# Substitutions in a nanobody against a CBS domain-containing protein

The target was a CBS domain-containing protein.

Target sequence: MDIRDIMTKKIEYIDAEASVYDAIEKMVDKRIRSLLVRSKEEAGGMGVITVRDIAFRVIGTGGDPQKITVAEITSKPLICVQPDATLDLVLGLMQQSNVSRVFVCNEQKPCGVISIMDVVGGALIERARQGHGS

Starting nanobody, numbered sequentially rather than by an antibody scheme: QVQLVESGGGLVQPGGSLRLSCAASGFTLRIHLAGWYRQAPGKQRELVARFGKGLPPLYADSVKGRFTISGDNAKNTVYLQMNSLKPEDTAVYYCNAVLRRRGSKIWYFQYWGQGTQVTVSS

All structures and binding effects described here were predicted by computation, not measured in a laboratory.

## Mutant 1: F109Y

F109Y was predicted to be an affinity-neutral change. F109, in the nanobody's CDR3, only grazed target C80 and Q108, and the tyrosine that replaced it made no consistent contact with the target. The added hydroxyl apparently found no partner in this pose. The starting design remained the parent.

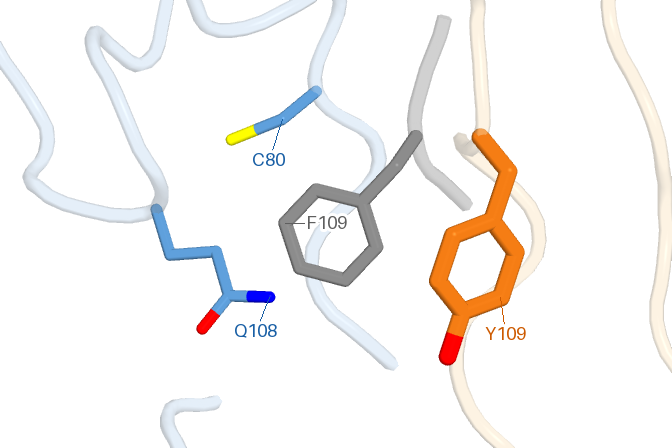
F109Y near target C80 and Q108, with the old side chain in gray, the new one in orange and target residues in blue. The close-ups each come from a single predicted structure, whose polar contacts are dashed; some don't hold up in repeat predictions, and the text doesn't count them.

## Mutant 2: K105P

With K105P, the predicted affinity of the nanobody for the target rose. The CDR3 lysine had only brushed target E42, whereas proline packed against L78 and C80 on the target. The pose shifted, and neighboring binder residues joined in: I106 formed a main-chain hydrogen bond with the backbone of target L78, and W107 packed against target C80 and C105. In exchange, binder Y37 stopped packing on target T86, and binder Q110 lost its contact with V81 and its hydrogen bond to the Q82 backbone.

Proline offers a compact nonpolar ring and restricts the backbone, so it may have both fitted this patch and held the loop in a shape suited to pairing with the target chain. This mutant became the parent.

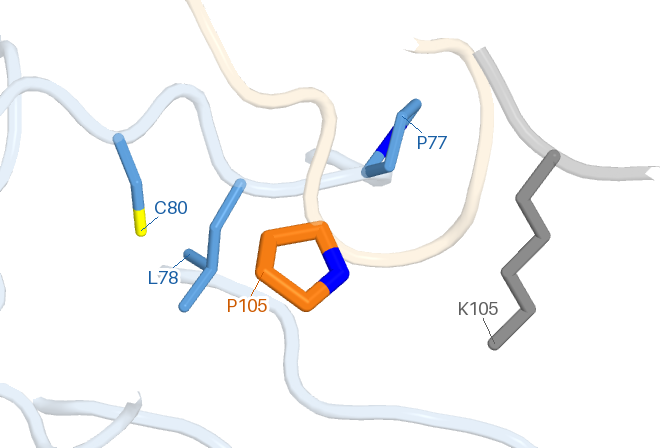
K105P with target P77, L78 and C80, the old binder superimposed on the new pose.

## Mutant 3: Q110R

The Q110R change was predicted to hurt binding severely. In the parent, this CDR3 glutamine lay against target A85, T86 and L89 and hydrogen-bonded to T86 and its backbone, while its own main chain bonded to target Q82. The arginine mutant could not be placed on the target with confidence.

A glutamine amide can both donate and accept hydrogen bonds. Arginine is longer, charged and only a donor through its side chain, so it probably could not reproduce that fit. The parent was kept.

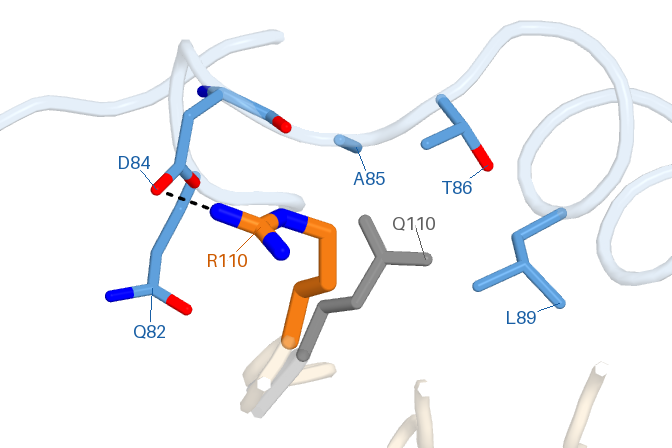
Q110R with target Q82, D84, A85, T86 and L89.

## Mutant 4: V98I

Compared with the parent, V98I produced looser predicted binding. The CDR3 valine packed against target L89, and isoleucine reached L93 as well. Binder Y37, N96 and W107 also picked up contacts with target T86, L89 and L78, respectively. However, P105 came away from target L78, I106 lost its backbone hydrogen bond to that residue, and W107 left target Q108.

The extra methylene group may have nudged the loop out of its seat, trading backbone pairing for less useful packing. Valine was retained.

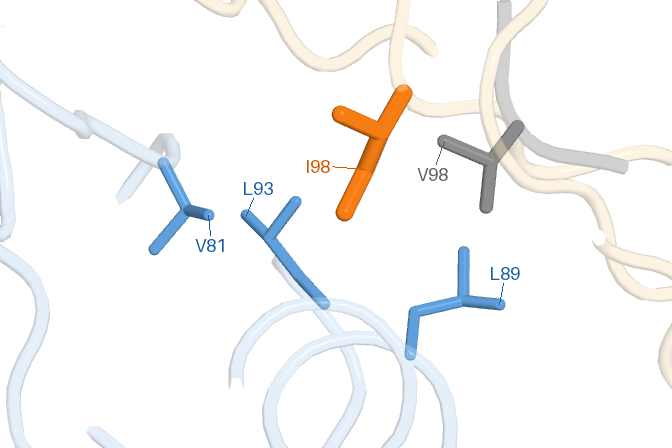
V98I with target V81, L89 and L93.

## Mutant 5: W107L/F109Y

With W107L/F109Y, the nanobody likely ranked above the parent in predicted binding. In CDR3, W107 had packed against target C80, C105 and Q108, while the smaller leucine touched target C80 and E107. Binder position 109 rested on target Q82 as either phenylalanine or tyrosine. The main-chain hydrogen bond from binder Q110 to Q82 disappeared.

These contacts did not clearly explain the gain, although leucine may have been easier to accommodate beside C80. F109Y had been neutral alone, but that was before K105P shifted the pose, so neither substitution could take sole credit. Both passed into the new parent.

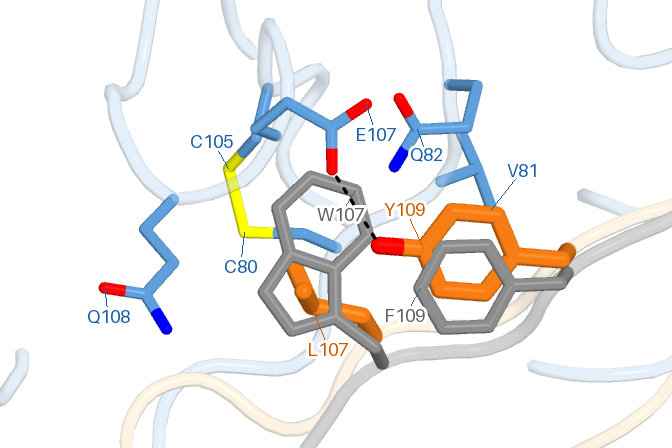
W107L/F109Y with target C80, V81, Q82, C105, E107 and Q108.

## Mutant 6: L55Q

The prediction for L55Q classed it as affinity-enhancing. L55, in CDR2, had packed against target Q95 and Q96, whereas glutamine made only glancing contact with Q96. Binder H32 and K53 lost their main-chain hydrogen bonds to Q96, and L33 left target G92. Meanwhile, framework residue Y37 gained packing against target T86 and D88.

The new side chain thus contributed little directly. One interpretation is that loosening the hold around Q96 let the framework settle against T86 and D88. L55Q was carried forward, giving a parent with K105P, W107L, F109Y and L55Q.

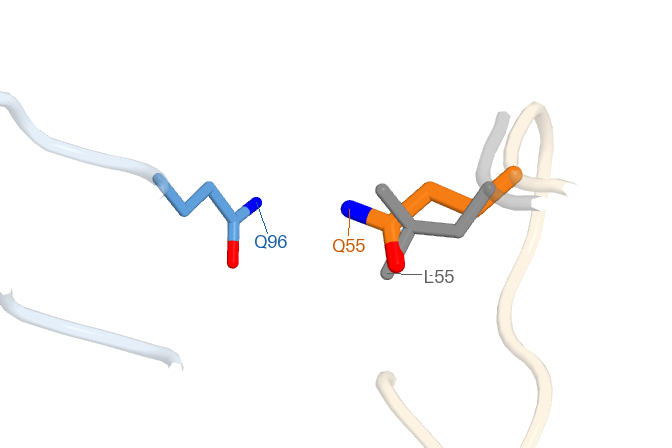
L55Q with target Q96, the old binder superimposed on the new pose.

## Mutant 7: Y108S/Y109G

In the modelled complex, Y108S/Y109G was a strongly affinity-reducing change. Binder Y108 had packed against target I79 and L93 while its backbone hydrogen-bonded to that of C80, and Y109 had lain against target Q82. No reliable pose emerged for the mutant.

Serine could not cover the nonpolar surface that an aromatic ring had covered, and glycine removed a side chain while making the backbone more flexible. Either could have undermined this stretch of CDR3, and their effects were not separated. The parent kept both tyrosines.

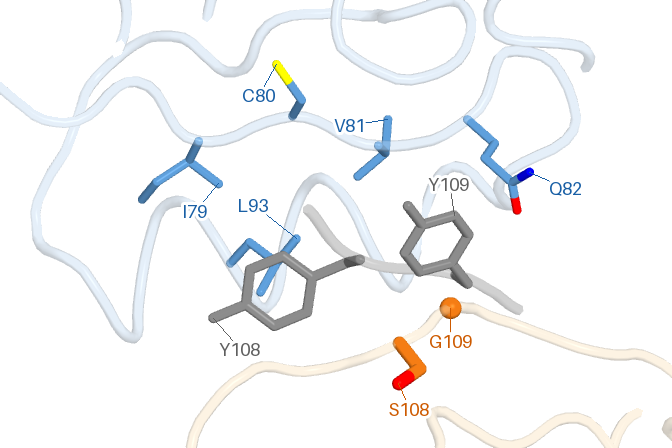
Y108S/Y109G with target I79, C80, V81, Q82 and L93, the mutant superimposed on the parent's pose.

## Mutant 8: R50Y

With R50Y, the computed affinity fell sharply. In the parent, R50 of CDR2 formed a salt bridge with target D88. Tyrosine made no lasting contact with the target, the pose shifted, and binder Y37 lost its hydrogen bonds to T86 and D88 along with its packing on T86.

An uncharged ring cannot replace an ion pair. The accompanying losses suggested that the salt bridge also helped hold the neighboring framework in place. Arginine stayed.

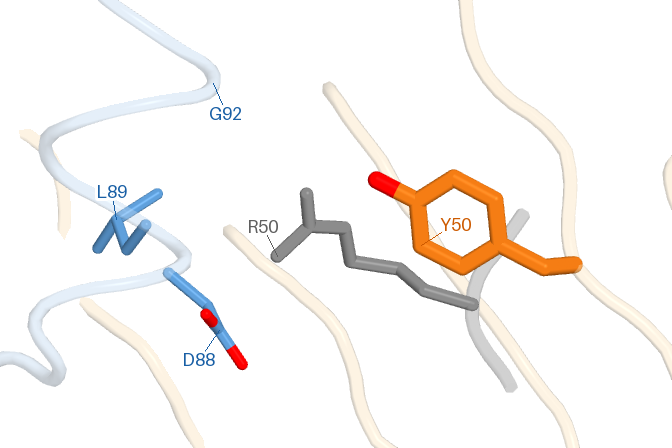
R50Y with target D88, L89 and G92.

## Mutant 9: S104A/Q110I

The S104A/Q110I change was expected to hurt binding badly. In CDR3, S104 had hydrogen-bonded to the backbone of target G44. Q110 had bonded to target T86 and its backbone while packing against T86 and L89. The mutant yielded no trustworthy model of the complex.

Both substitutions removed polar groups, and isoleucine also introduced a branch close to the main chain. Lost hydrogen bonds were a plausible cause, but the damage could not be assigned to either position. Neither substitution was adopted.

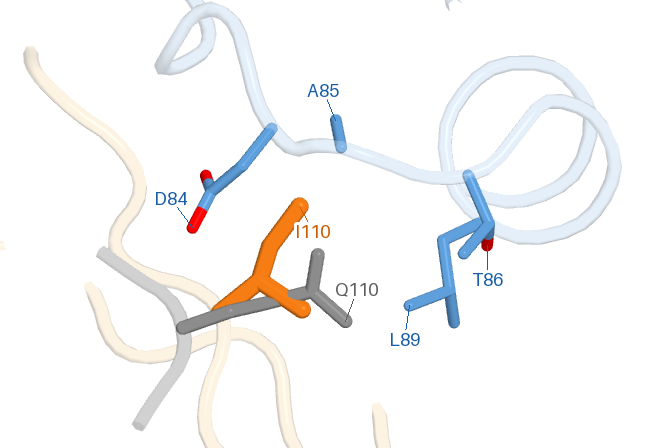
The Q110I substitution with target D84, A85, T86 and L89.

## Mutant 10: Q110L

Relative to the parent, Q110L produced much looser predicted binding. Where the glutamine had packed against target T86 and L89 and hydrogen-bonded to T86, leucine left the nanobody without a dependable pose.

Leucine is close to glutamine in size and might have seemed a good match for L89, but its side chain cannot form hydrogen bonds. With S104 intact this time, the result suggested that position 110 needed its amide and that nonpolar bulk was no substitute. The parent was unchanged.

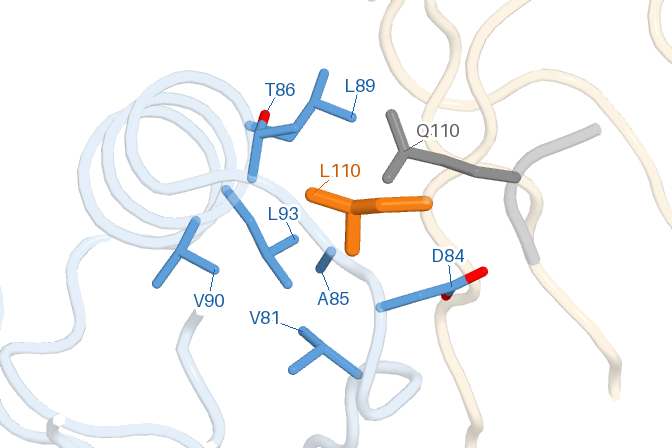
Q110L with target V81, D84, A85, T86, L89, V90 and L93.

## Mutant 11: R50F/P105K

With R50F/P105K, the nanobody likely ranked far below the parent in predicted binding. Phenylalanine removed the charge that had paired with target D88, and lysine replaced the proline that had rested on target L78 and C80. The mutant's position on the target was left uncertain.

The result agreed with both R50Y and K105P, but it could not show how much each of the present substitutions cost. Both were discarded.

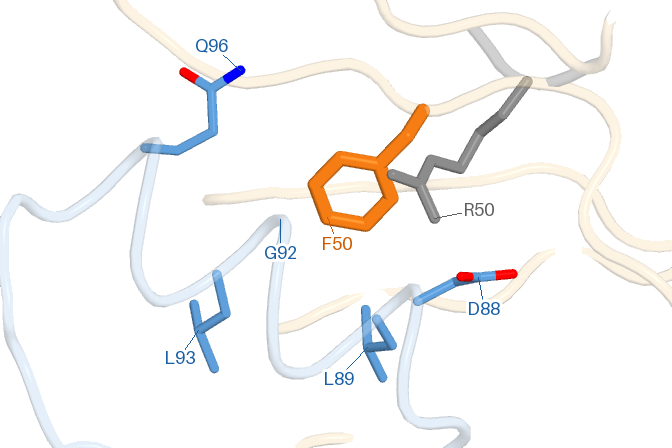
The R50F substitution with target D88, L89, G92, L93 and Q96.

## Mutant 12: Y109H

The prediction for Y109H classed it as strongly affinity-reducing. The CDR3 tyrosine had packed against target Q82, while histidine lay against C80 instead. In the framework, Y37 lost its hydrogen bond to target T86, and L47 lost contact with target D88.

Phenylalanine and tyrosine had both reached Q82, so the smaller, more polar imidazole may have been a poorer fit there, with effects that spread to the framework. The contact changes only partly accounted for so large a drop. Y109 was retained.

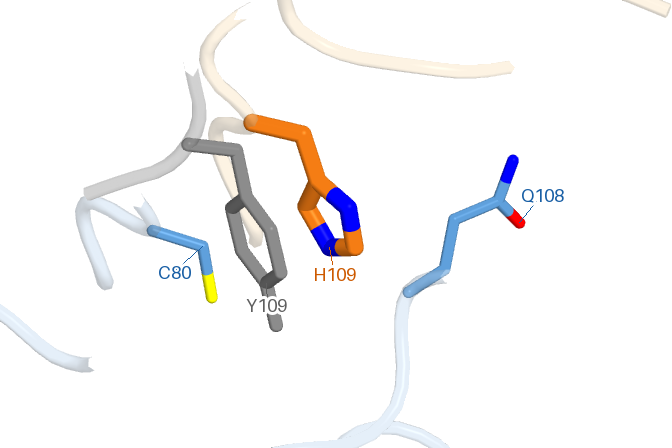
Y109H with target C80 and Q108, the old binder superimposed on the new pose.

## Mutant 13: I106K

I106K was computed to be a severely affinity-reducing change. The CDR3 isoleucine had packed against target P77, and its main chain had hydrogen-bonded to the backbones of target L78 and C80. No convincing pose was found with lysine.

Lysine could in principle make the same backbone bonds, which pointed to the side chain. Isoleucine is nonpolar and β-branched, favoring the extended conformation that such pairing needs, whereas a flexible, charged chain probably suited neither that shape nor P77. The parent stood.

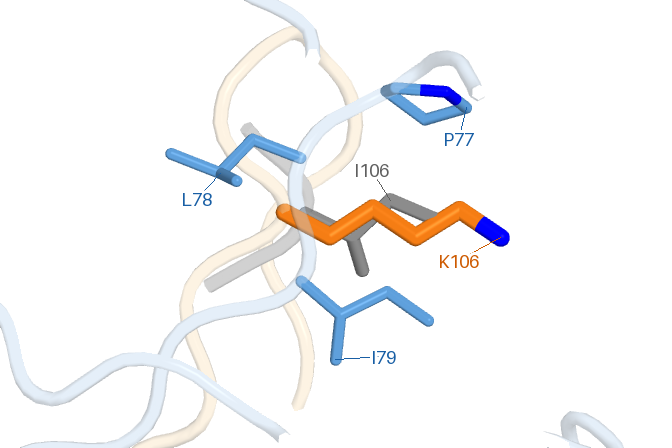
I106K with target P77, L78 and I79.

## Mutant 14: P105K

With P105K, the predicted affinity dropped steeply. Restoring the original CDR3 lysine removed the proline that packed against target L78 and C80, and the complex could no longer be modelled with confidence.

Here the reversion was isolated from R50F, and it was damaging on its own. The starting design had accommodated lysine in a different pose, so the later arrangement seemed to depend on proline's packing, its rigidity or both. Proline was kept.

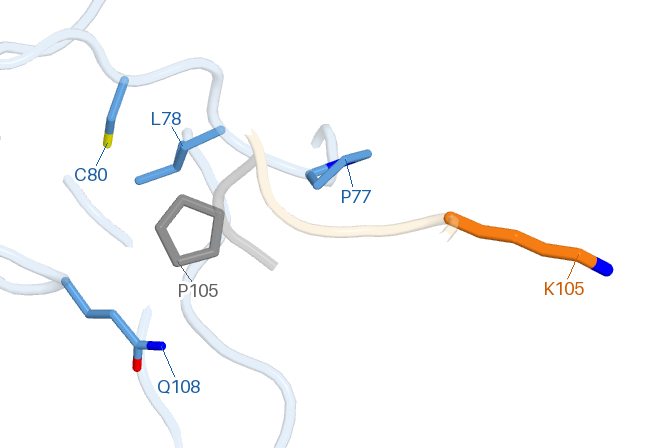
P105K with target P77, L78, C80 and Q108, the mutant superimposed on the parent's pose.

## Mutant 15: L107K

The L107K change was predicted to hurt binding greatly. In the parent, this CDR3 leucine packed against target C80 and Q108. Lysine instead formed a salt bridge with target E42, hydrogen-bonded to the G45 backbone and packed against L78. The pose shifted, bringing binder H32 to target Q96 and S97, and binder L33 to target L93. However, Y37 lost its hydrogen bond and packing with target T86, and V98 left target L89.

The new salt bridge apparently came at the price of moving the nanobody off more valuable contacts. Leucine remained in the parent.

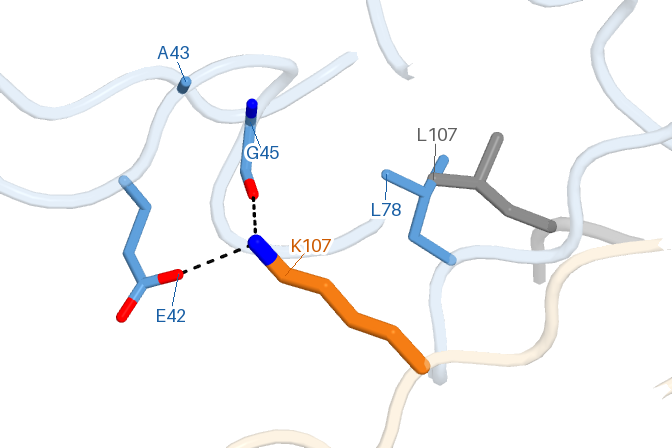
L107K with target E42, A43, G45 and L78, the old binder superimposed on the new pose.

## Mutant 16: Q110R

Compared with the current parent, Q110R produced far looser predicted binding. Q110 still hydrogen-bonded to target T86 and its backbone and packed against T86 and L89, and arginine again gave no credible pose.

The intervening substitutions had not made this site more tolerant. Together with Q110L, the result suggested a need for glutamine's particular length and hydrogen-bonding pattern. The substitution was not kept.

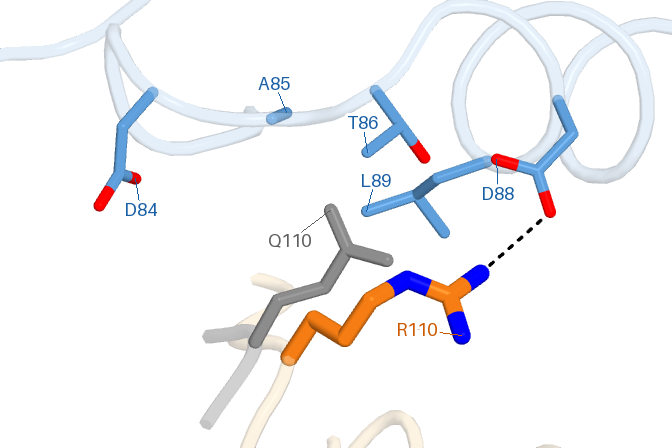
Q110R with target D84, A85, T86, D88 and L89.

## The final design and what the target favored

The best design overall was mutant 6, carrying L55Q/K105P/W107L/F109Y. Its predicted binding was far better than that of the starting nanobody, and its interface was modelled with confidence.

Final sequence: QVQLVESGGGLVQPGGSLRLSCAASGFTLRIHLAGWYRQAPGKQRELVARFGKGQPPLYADSVKGRFTISGDNAKNTVYLQMNSLKPEDTAVYYCNAVLRRRGSPILYYQYWGQGTQVTVSS

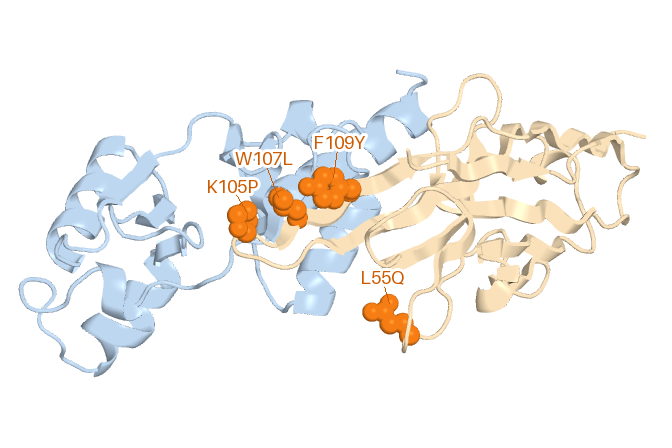
The whole final complex, with the target in pale blue, the binder in pale orange and the side chains that differ from the start as orange spheres.

The predictions favored a CDR3 that paired with the target's backbone at L78 and C80. Along this stretch, the preferred binder residues were a rigid proline at 105, a branched nonpolar side chain at 106 against target P77, and a nonpolar one at 107 against C80. Aromatic rings at 108 and 109 covered target I79, L93 and Q82, although position 108 was changed only together with 109. S104 added a hydrogen bond to target G44, whose worth was never tested alone.

The other main anchor lay around target T86, D88 and L89. Here the models favored glutamine at binder position 110 for T86, arginine at 50 for D88, and a small valine at 98 against L89. The unmutated framework residues Y37, L47 and W112 supported this patch, while binder Q44 hydrogen-bonded to target M1 and E126. Contact near target Q96 appeared dispensable, with glutamine preferred to leucine at binder position 55.

The predictions argued against lysine at binder positions 105 to 107, histidine at 109, extra bulk at 98, an aromatic ring in place of R50, and arginine or leucine in place of Q110. Added contacts were not favored when they cost the backbone pairing or the hold on T86 and D88.